# Antibody mutations against an Okeania phosphoglycolate phosphatase

The target is phosphoglycolate phosphatase from an unclassified Okeania.

Target sequence: MAKIRLLKISKTENIQPEEIVYIGDEARDISASKKAKVKVIAVTWGFNSREVLSDYQPDALVDKPEELMAVINNF

Starting antibody Fv, numbered sequentially along each chain: VH: QVQLQQSRAELARPGASVKMSCKASGYTFTTKAMQWVKQRPGQALEWIGYIGPENGYTKNNQKFKDKATLTADKSSSTAYMQLSSLTSDDSAVYYCARGFFGLRYWGQGTTLTVSS VL: DIVLTQSPAILSVTPGDSVSLSCRASQSVFSHLHWYQQRSHESPRLLITYASELYSGIPSRFSGNGSGTDFTLNINSVETEDFGMYFCQQAFLHPTTFGGGTKLEIK

Predicted starting complex, target first:
Amino acid sequence: MAKIRLLKISKTENIQPEEIVYIGDEARDISASKKAKVKVIAVTWGFNSREVLSDYQPDALVDKPEELMAVINNF
Amino acid sequence: QVQLQQSRAELARPGASVKMSCKASGYTFTTKAMQWVKQRPGQALEWIGYIGPENGYTKNNQKFKDKATLTADKSSSTAYMQLSSLTSDDSAVYYCARGFFGLRYWGQGTTLTVSS
Amino acid sequence: DIVLTQSPAILSVTPGDSVSLSCRASQSVFSHLHWYQQRSHESPRLLITYASELYSGIPSRFSGNGSGTDFTLNINSVETEDFGMYFCQQAFLHPTTFGGGTKLEIK
Repeated sequence: MAKIRLLKISKTENIQPEEIVYIGDEARDISASKKAKVKVIAVTWGFNSREVLSDYQPDALVDKPEELMAVINNF
Repeated sequence: QVQLQQSRAELARPGASVKMSCKASGYTFTTKAMQWVKQRPGQALEWIGYIGPENGYTKNNQKFKDKATLTADKSSSTAYMQLSSLTSDDSAVYYCARGFFGLRYWGQGTTLTVSS
Repeated sequence: DIVLTQSPAILSVTPGDSVSLSCRASQSVFSHLHWYQQRSHESPRLLITYASELYSGIPSRFSGNGSGTDFTLNINSVETEDFGMYFCQQAFLHPTTFGGGTKLEIK
């Protein structure tokens, strides 16, 4: 789903919002992505804490970079 | 002293709908998602979905997409779950819980019995 | 969906025994695994978050370990109030899922 489509489709003009995954470390990244109906992965190693990020209900919350690929591949 | 107070037990007929409530106190209701979980004896717990009370955003387990409707009333700090088209498989205890990655606070549960 | 398999289904022990409860995931959930206790006629109670983090107010005789697919909940010197159901939850991928539980009962 997400991995090959992100590499191949995210670079084309034919991308639908449901085919995009945003990766962010701030609450505003989550809010903006949900408003745009774009899936969002929140990462906990950046600006906002895990607890703060979870209050904004991301589609996934990851603690390490290696977890990102597993989440993306399962979208 | 976070408390989640759920509505009383329900008895319903097949095909009916029920709406149960979860009243929150001891925190700012709009800042935390409210989760709903189904528990049947002898079966694993099932996540139904959550509601973000500030804007009403919901996310449901696809299994419950057409079964459960989640709403919230900010003025009463109360979350609601409506179950439609009831069958005997809907007989269970239903919990509301607060938390997103780790359910920290749980209501006492509402028992639903669906019988013909 | 990620399936969590708990074993044993029933664990009979005498107070004072130390026990380990297993939770195995059908695919890696890394450390996104939580443990709950549910005593008879009570709501679930969060014990461990993120595989090994003891939740506030939980006695230190409880501990968790593991990552990936294999997780363990340990209870050092079981007390009488510890009997009940224990279940795990993965919160890595939607939908979040729960294990079938282990019943800890008095021998």

Every structure and binding effect described here comes from prediction rather than experiment.

## Heavy-chain Phe101Leu and light-chain His32Tyr

With the starting design as the template, what happens when these CDR-H3 and CDR-L1 rings are replaced?

Result: The variant is predicted to diminish binding sharply. In the template, heavy-chain Phe101 packs against target Ser54, Pro58 and Leu61, while light-chain His32 hydrogen-bonds to target Asp63 and Glu67. The variant has no reliable placement, so its contacts cannot say which mutation matters.

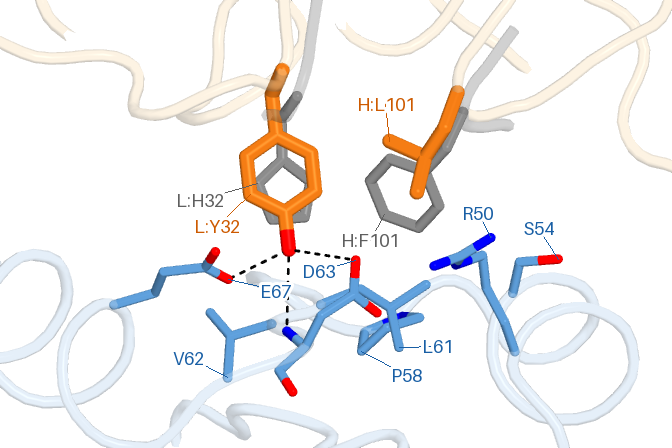
Light-chain His32Tyr and heavy-chain Phe101Leu near target Ser54, Pro58, Leu61, Asp63 and Glu67, with old side chains gray, new ones orange and target residues blue. These views use one predicted model apiece and draw its polar contacts as dashes; the text follows the consensus of the predictions, so the two can differ.

## Heavy-chain Phe100Leu and Phe101Gly

How does CDR-H3 fare without these neighboring aromatics?

Result: The calculation disfavors the pair. Leu100 keeps the packing against target Ser54 and Gln57 and adds Pro58, but Gly101, having no side chain, makes no lasting contact. New heavy-chain hydrogen bonds to target Gln57 and Lys34 apparently fail to compensate, and light-chain Tyr50 loses its hydrogen bond to target Arg50.

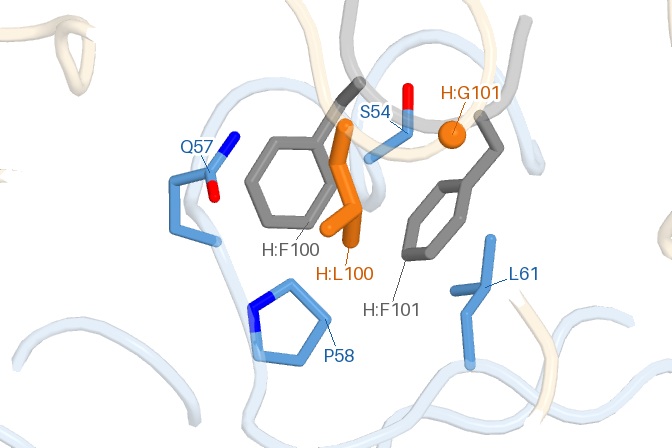
Heavy-chain Phe100Leu and Phe101Gly with target Ser54, Gln57, Pro58 and Leu61.

## Light-chain His32Thr and Phe92Tyr

What follows from placing hydroxyl groups at these CDR-L1 and CDR-L3 positions?

Result: A large loss of binding is predicted, and the complex cannot be modelled with confidence. Phe92 originally lies against Glu67, Ala70 and Val71 on a target helix. Tyrosine retains that ring, whereas threonine may be too short to reproduce the hydrogen bonds of His32.

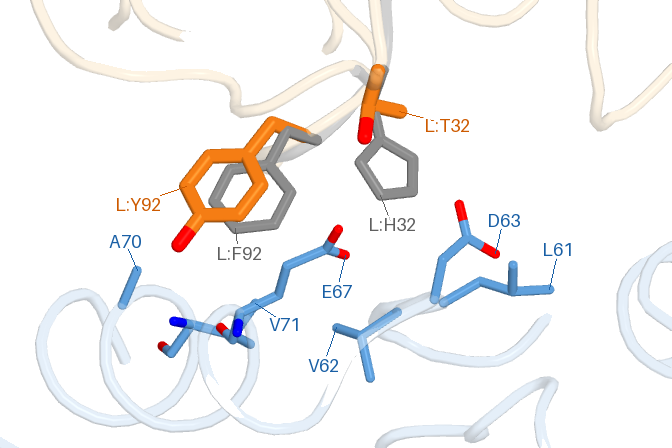
Light-chain Phe92Tyr and His32Thr laid onto the template's pose, with target Asp63, Glu67, Ala70 and Val71.

## Heavy-chain Thr31Glu and Phe101Thr

What about an acid in CDR-H1 and a small polar residue in CDR-H3?

Result: Predicted binding is essentially unchanged, and the template stays. Position 31 only grazes target Asp55 either way. Thr101 trades the ring's packing for glancing contact with target Arg50, Ser54 and Leu61. The contacts do not explain this tolerance, but Phe101 is evidently replaceable in some settings.

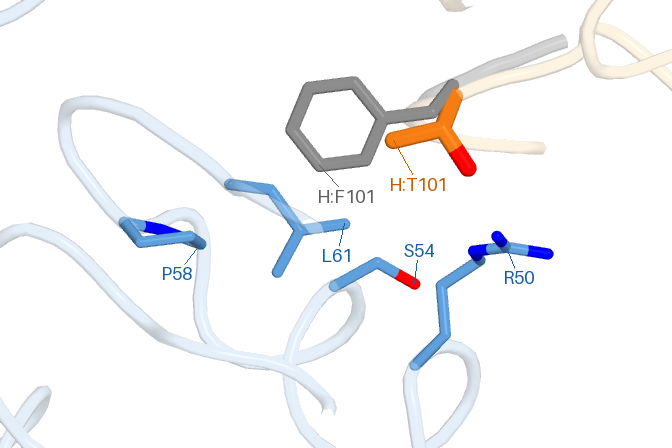
Heavy-chain Phe101Thr with target Arg50, Ser54, Pro58 and Leu61.

## Heavy-chain Tyr57His and light-chain His32Ala

How does the calculation treat a smaller ring in CDR-H2 together with a methyl group in CDR-L1?

Result: It strongly disfavors them and finds no dependable pose. Tyr57 had rested against target Lys34, and alanine cannot supply the side-chain hydrogen bonds of His32. Replacing His32 is the common thread among the unplaced variants so far, though it is never changed alone.

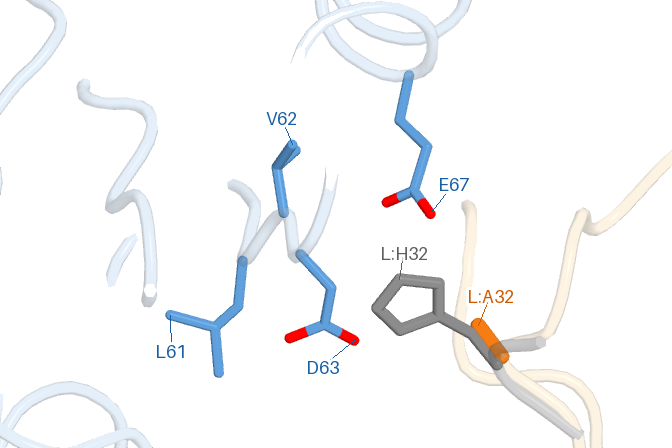
Light-chain His32Ala with target Leu61, Val62, Asp63 and Glu67.

## Heavy-chain Asn55Asp and Tyr57Asp

What does extra negative charge do in CDR-H2?

Result: The pair is predicted to boost binding and becomes the template. Where Tyr57 packed against target Lys34, Asp57 forms a salt bridge with it. Position 55 has no stable contact before or after, and light-chain Tyr50 loses its hydrogen bond to target Arg50. Charge pairing is a plausible benefit, although the mutations are not separated.

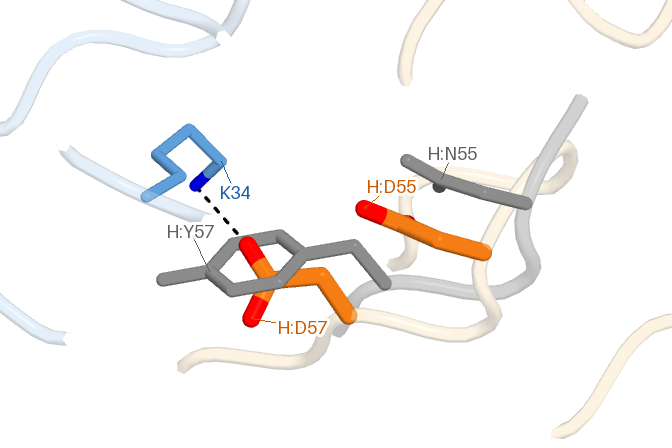
Heavy-chain Tyr57Asp and Asn55Asp with target Lys34.

## Heavy-chain Arg104Tyr, light-chain Phe92Arg and Leu93Ile

What happens when both CDR3 loops change together?

Result: This variant is heavily disfavored. Arg104, salt-bridged to target Glu51 at the start, only brushes it in this template, and Tyr104 makes no regular contact. Phe92 and Leu93 had covered target Glu67, Ala70, Val71 and Asn74, but Arg92 and Ile93 merely skim that helix. Light-chain Phe30 also leaves target Glu66. Lost packing probably contributes.

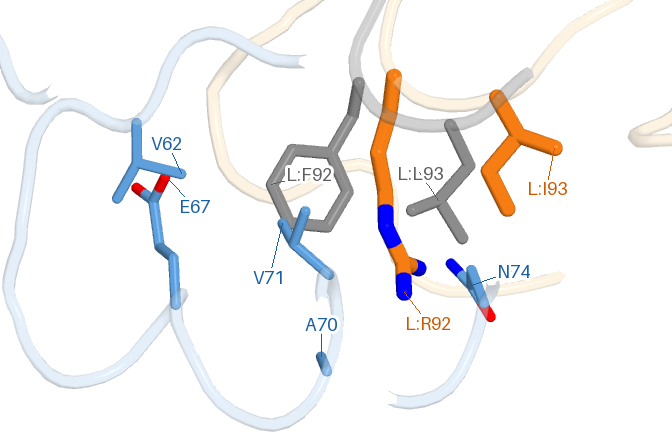
Light-chain Phe92Arg and Leu93Ile with target Glu67, Ala70, Val71 and Asn74.

## Heavy-chain Ala33Ser, light-chain Tyr50Phe and Leu93Ile

How do conservative mutations in CDR-H1, CDR-L2 and CDR-L3 fare?

Result: Together they are predicted to diminish binding. Ser33 still meets target Gln57, and Phe50 still meets target Arg50. Ile93 keeps target Asn74 but loses Val71, while light-chain Phe30 gains target Ala70. Isoleucine branches closer to the backbone than leucine and may fit this helix less well.

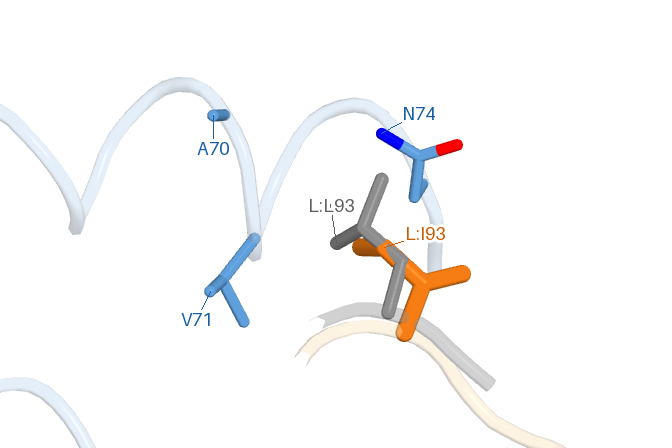
Light-chain Leu93Ile with target Ala70, Val71 and Asn74.

## Heavy-chain Glu54Arg and Phe100Met

What comes of a charge reversal in CDR-H2 and a flexible side chain in CDR-H3?

Result: The calculation favors this variant, making it the new template. Glu54 had no persistent contact, whereas Arg54 reaches target Tyr56. Met100 keeps the packing against target Ser54 and Gln57 but gives up Pro58, which Phe100 touched in the preceding template. Arginine's reach or methionine's adaptable shape could be responsible.

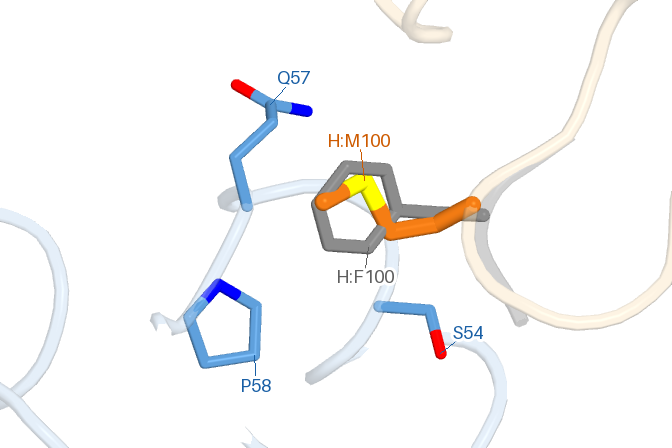
Heavy-chain Phe100Met with target Ser54, Gln57 and Pro58.

## Light-chain Phe30Leu and Leu93Glu

How does the target respond to a smaller residue in CDR-L1 and an acid in CDR-L3?

Result: Binding is predicted to diminish greatly, and no trustworthy pose emerges. Phe30 had packed against target Glu66 and Glu67, and Leu93 against target Val71 and Asn74. A carboxylate beside nonpolar Val71 could be costly, as could the missing ring.

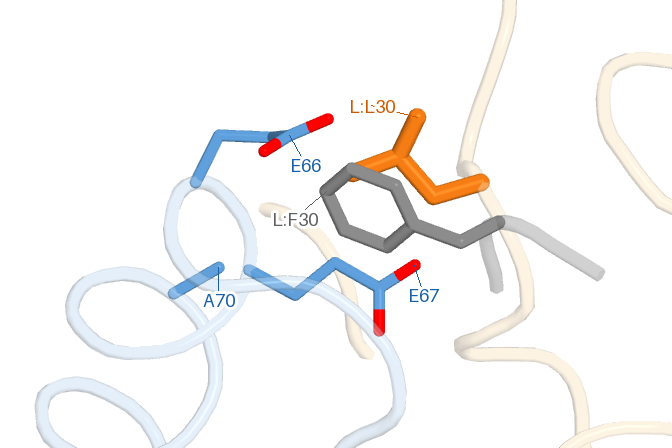
Light-chain Phe30Leu with target Glu66, Glu67 and Ala70.

## Heavy-chain Thr31Asp and Gly102Lys, light-chain Ala91Gly

What do these mutations in CDR-H1, CDR-H3 and CDR-L3 do?

Result: They are predicted to boost binding, and all are carried into the template. Asp31 grazes target Asp55 as threonine did, and positions 102 and 91 have no sustained target contact before or after. Heavy-chain Phe101 gains packing against target Ala60. Altered loop shape may help, but the mutated residues' own contacts offer no explanation.

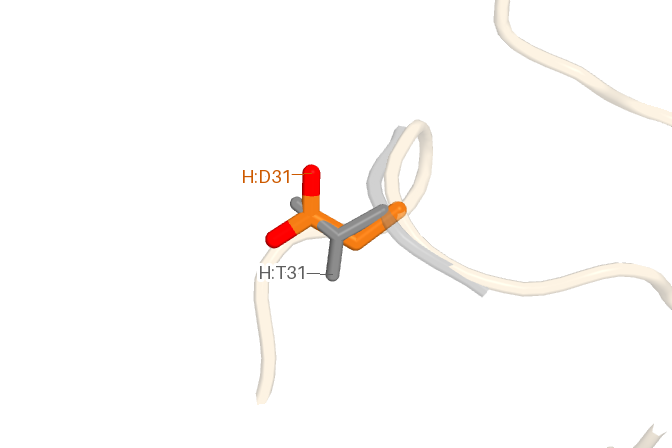
Heavy-chain Thr31Asp, with no target residue close enough to be drawn.

## Heavy-chain Asp57Asn and light-chain Phe92Tyr

What is the effect of neutralizing a CDR-H2 acid while adding a hydroxyl in CDR-L3?

Result: The calculation is indifferent, so the template is retained. Asn57 gives up the salt bridge and only brushes target Lys34, and heavy-chain Tyr50 leaves target Gln57. Tyr92 preserves the ring's packing and adds a hydrogen bond to the backbone of target Glu67. These effects may cancel, or each may be small.

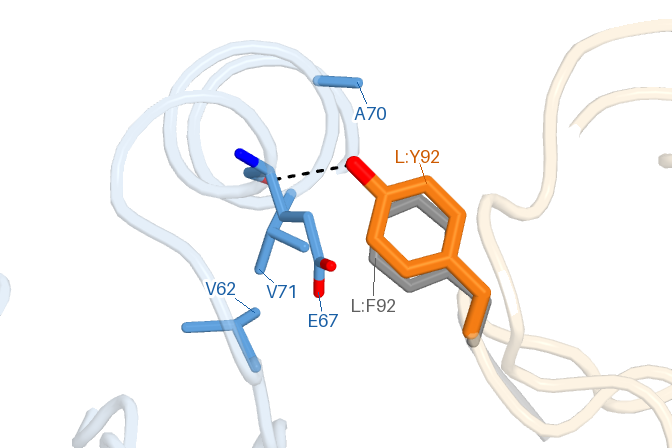
Light-chain Phe92Tyr with target Val62, Glu67, Ala70 and Val71.

## Heavy-chain Asp31His and Gly52Leu

How is added bulk received in CDR-H1 and CDR-H2?

Result: The variant is disfavored. His31 makes a backbone hydrogen bond to the target's loop residue Gln57, and Leu52 packs against it where glycine hardly reached. However, heavy-chain Ala33 and Tyr50 lose their hold on target Gln57, and the salt bridge to target Lys34 disappears. The new bulk may displace existing contacts.

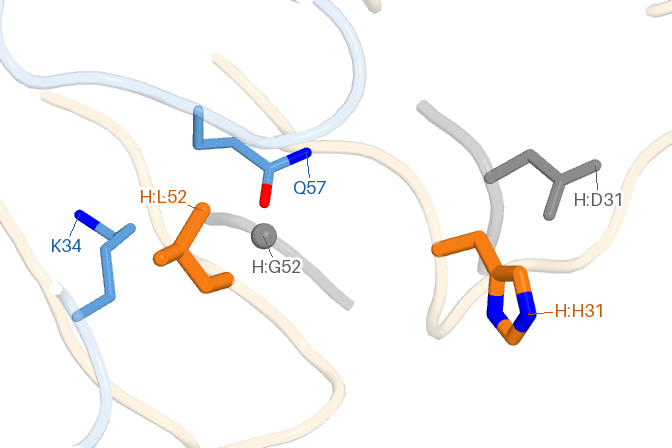
Heavy-chain Asp31His and Gly52Leu with target Lys34 and Gln57.

## Heavy-chain Met100Gln and Phe101Ala

What if this CDR-H3 pair becomes less hydrophobic?

Result: A steep drop in binding is predicted. Gln100 keeps target Ser54 and Gln57 and hydrogen-bonds to the backbone of Pro58, but Ala101 abandons target Ser54, Pro58, Ala60 and Leu61. Light-chain His94 also loses its backbone hydrogen bond to target Asn74, though other contacts form. Glycine and alanine at 101 both lose touch with the target, whereas the tolerated threonine kept light contact, so some reach may matter.

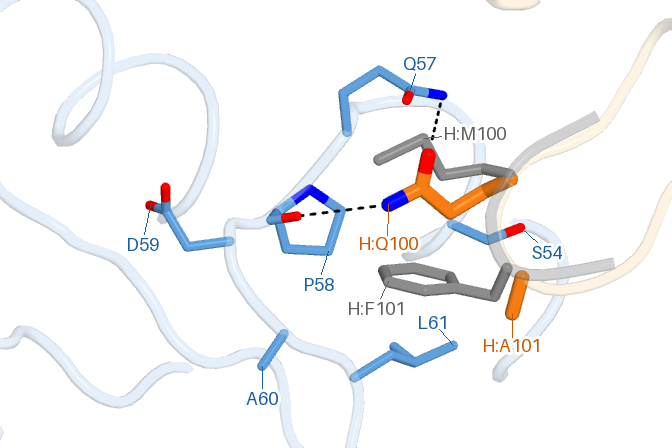
Heavy-chain Met100Gln and Phe101Ala with target Ser54, Gln57, Pro58, Ala60 and Leu61.

## Heavy-chain Asp31His and light-chain Phe30Leu

How do these mutations, one in each CDR1, behave in combination?

Result: The calculation strongly disfavors them. His31 only grazes target Asp55, like the aspartate before it. Leu30 keeps target Glu67 but exchanges Glu66 for Ala70. Light-chain Glu53 loses its salt bridge to target Arg50, and heavy-chain Met100 and Phe101 leave target Ser54. Such scattered changes suggest a shift of the whole antibody.

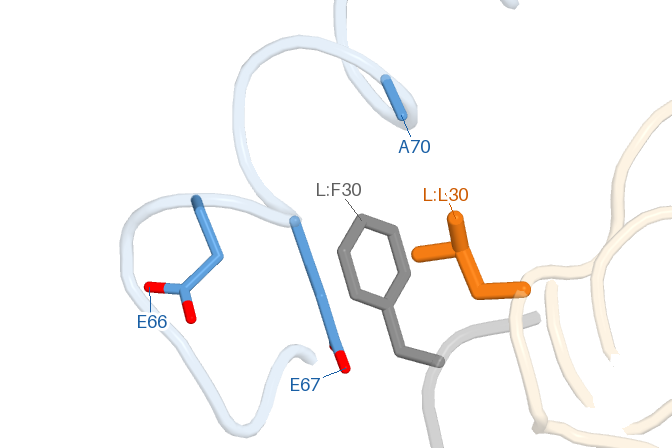
Light-chain Phe30Leu with target Glu66, Glu67 and Ala70.

## Heavy-chain Gly52Gln and light-chain Phe30Lys

What do long polar side chains bring to CDR-H2 and CDR-L1?

Result: They are predicted to diminish binding substantially. Despite its positive charge, Lys30 only packs against target Glu67 and loses Glu66, suggesting that a broad ring suits this surface better. Gln52 packs against target Gln57, but, as with Leu52, heavy-chain Tyr50 loses that residue. The heavy-chain salt bridges to target Lys34 and Asp59 also vanish.

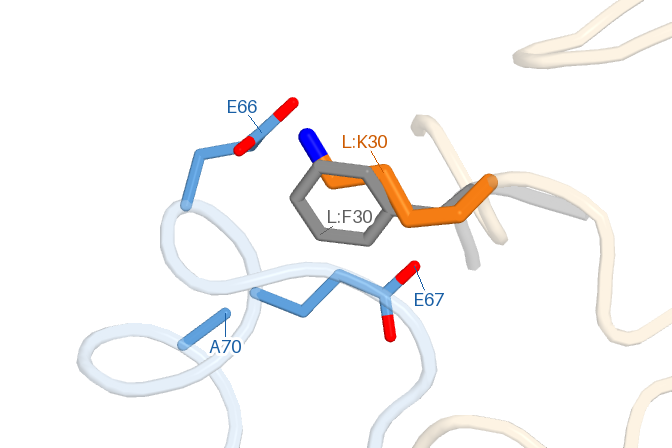
Light-chain Phe30Lys with target Glu66, Glu67 and Ala70.

## The resulting design

The best design carries heavy-chain Thr31Asp, Glu54Arg, Asn55Asp, Tyr57Asp, Phe100Met and Gly102Lys, plus light-chain Ala91Gly. It is predicted to bind far better than the start, with a confidently modelled interface.

Its sequence: VH: QVQLQQSRAELARPGASVKMSCKASGYTFTDKAMQWVKQRPGQALEWIGYIGPRDGDTKNNQKFKDKATLTADKSSSTAYMQLSSLTSDDSAVYYCARGMFKLRYWGQGTTLTVSS VL: DIVLTQSPAILSVTPGDSVSLSCRASQSVFSHLHWYQQRSHESPRLLITYASELYSGIPSRFSGNGSGTDFTLNINSVETEDFGMYFCQQGFLHPTTFGGGTKLEIK

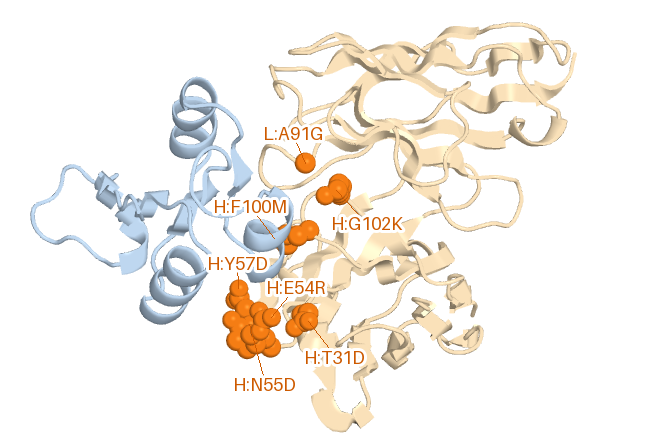
The whole final complex, with the target pale blue, the antibody pale orange and side chains that differ from the start as orange spheres.

## What the predictions favor against this target

On the light chain, the predictions favor keeping the residues that face the target helix from Glu66 to Asn74: Phe30 for packing, His32 for hydrogen bonding to target Glu67, an aromatic at 92 and leucine at 93. Every variant replacing Phe30, His32 or Leu93 is disfavored, although each carries other mutations. Light-chain Tyr50 and Glu53 meet target Arg50 with a ring and an opposite charge.

On the heavy chain, the favored design places hydrophobic Met100 and Phe101 over the target surface from Ser54 to Leu61, with Ala33 and Tyr50 against target Gln57. Heavy-chain Lys32, Asp57 and Lys59 pair with target Asp55, Lys34 and Asp59, respectively, though the Lys34 bridge can be lost without a net penalty in one combination.

The predictions argue against bulk at heavy-chain Gly52, glycine or alanine at heavy-chain 101, and charged replacements for the light chain's hydrophobic contacts. New hydrogen bonds often appear in disfavored variants, so preserving the existing packing looks like the safer priority.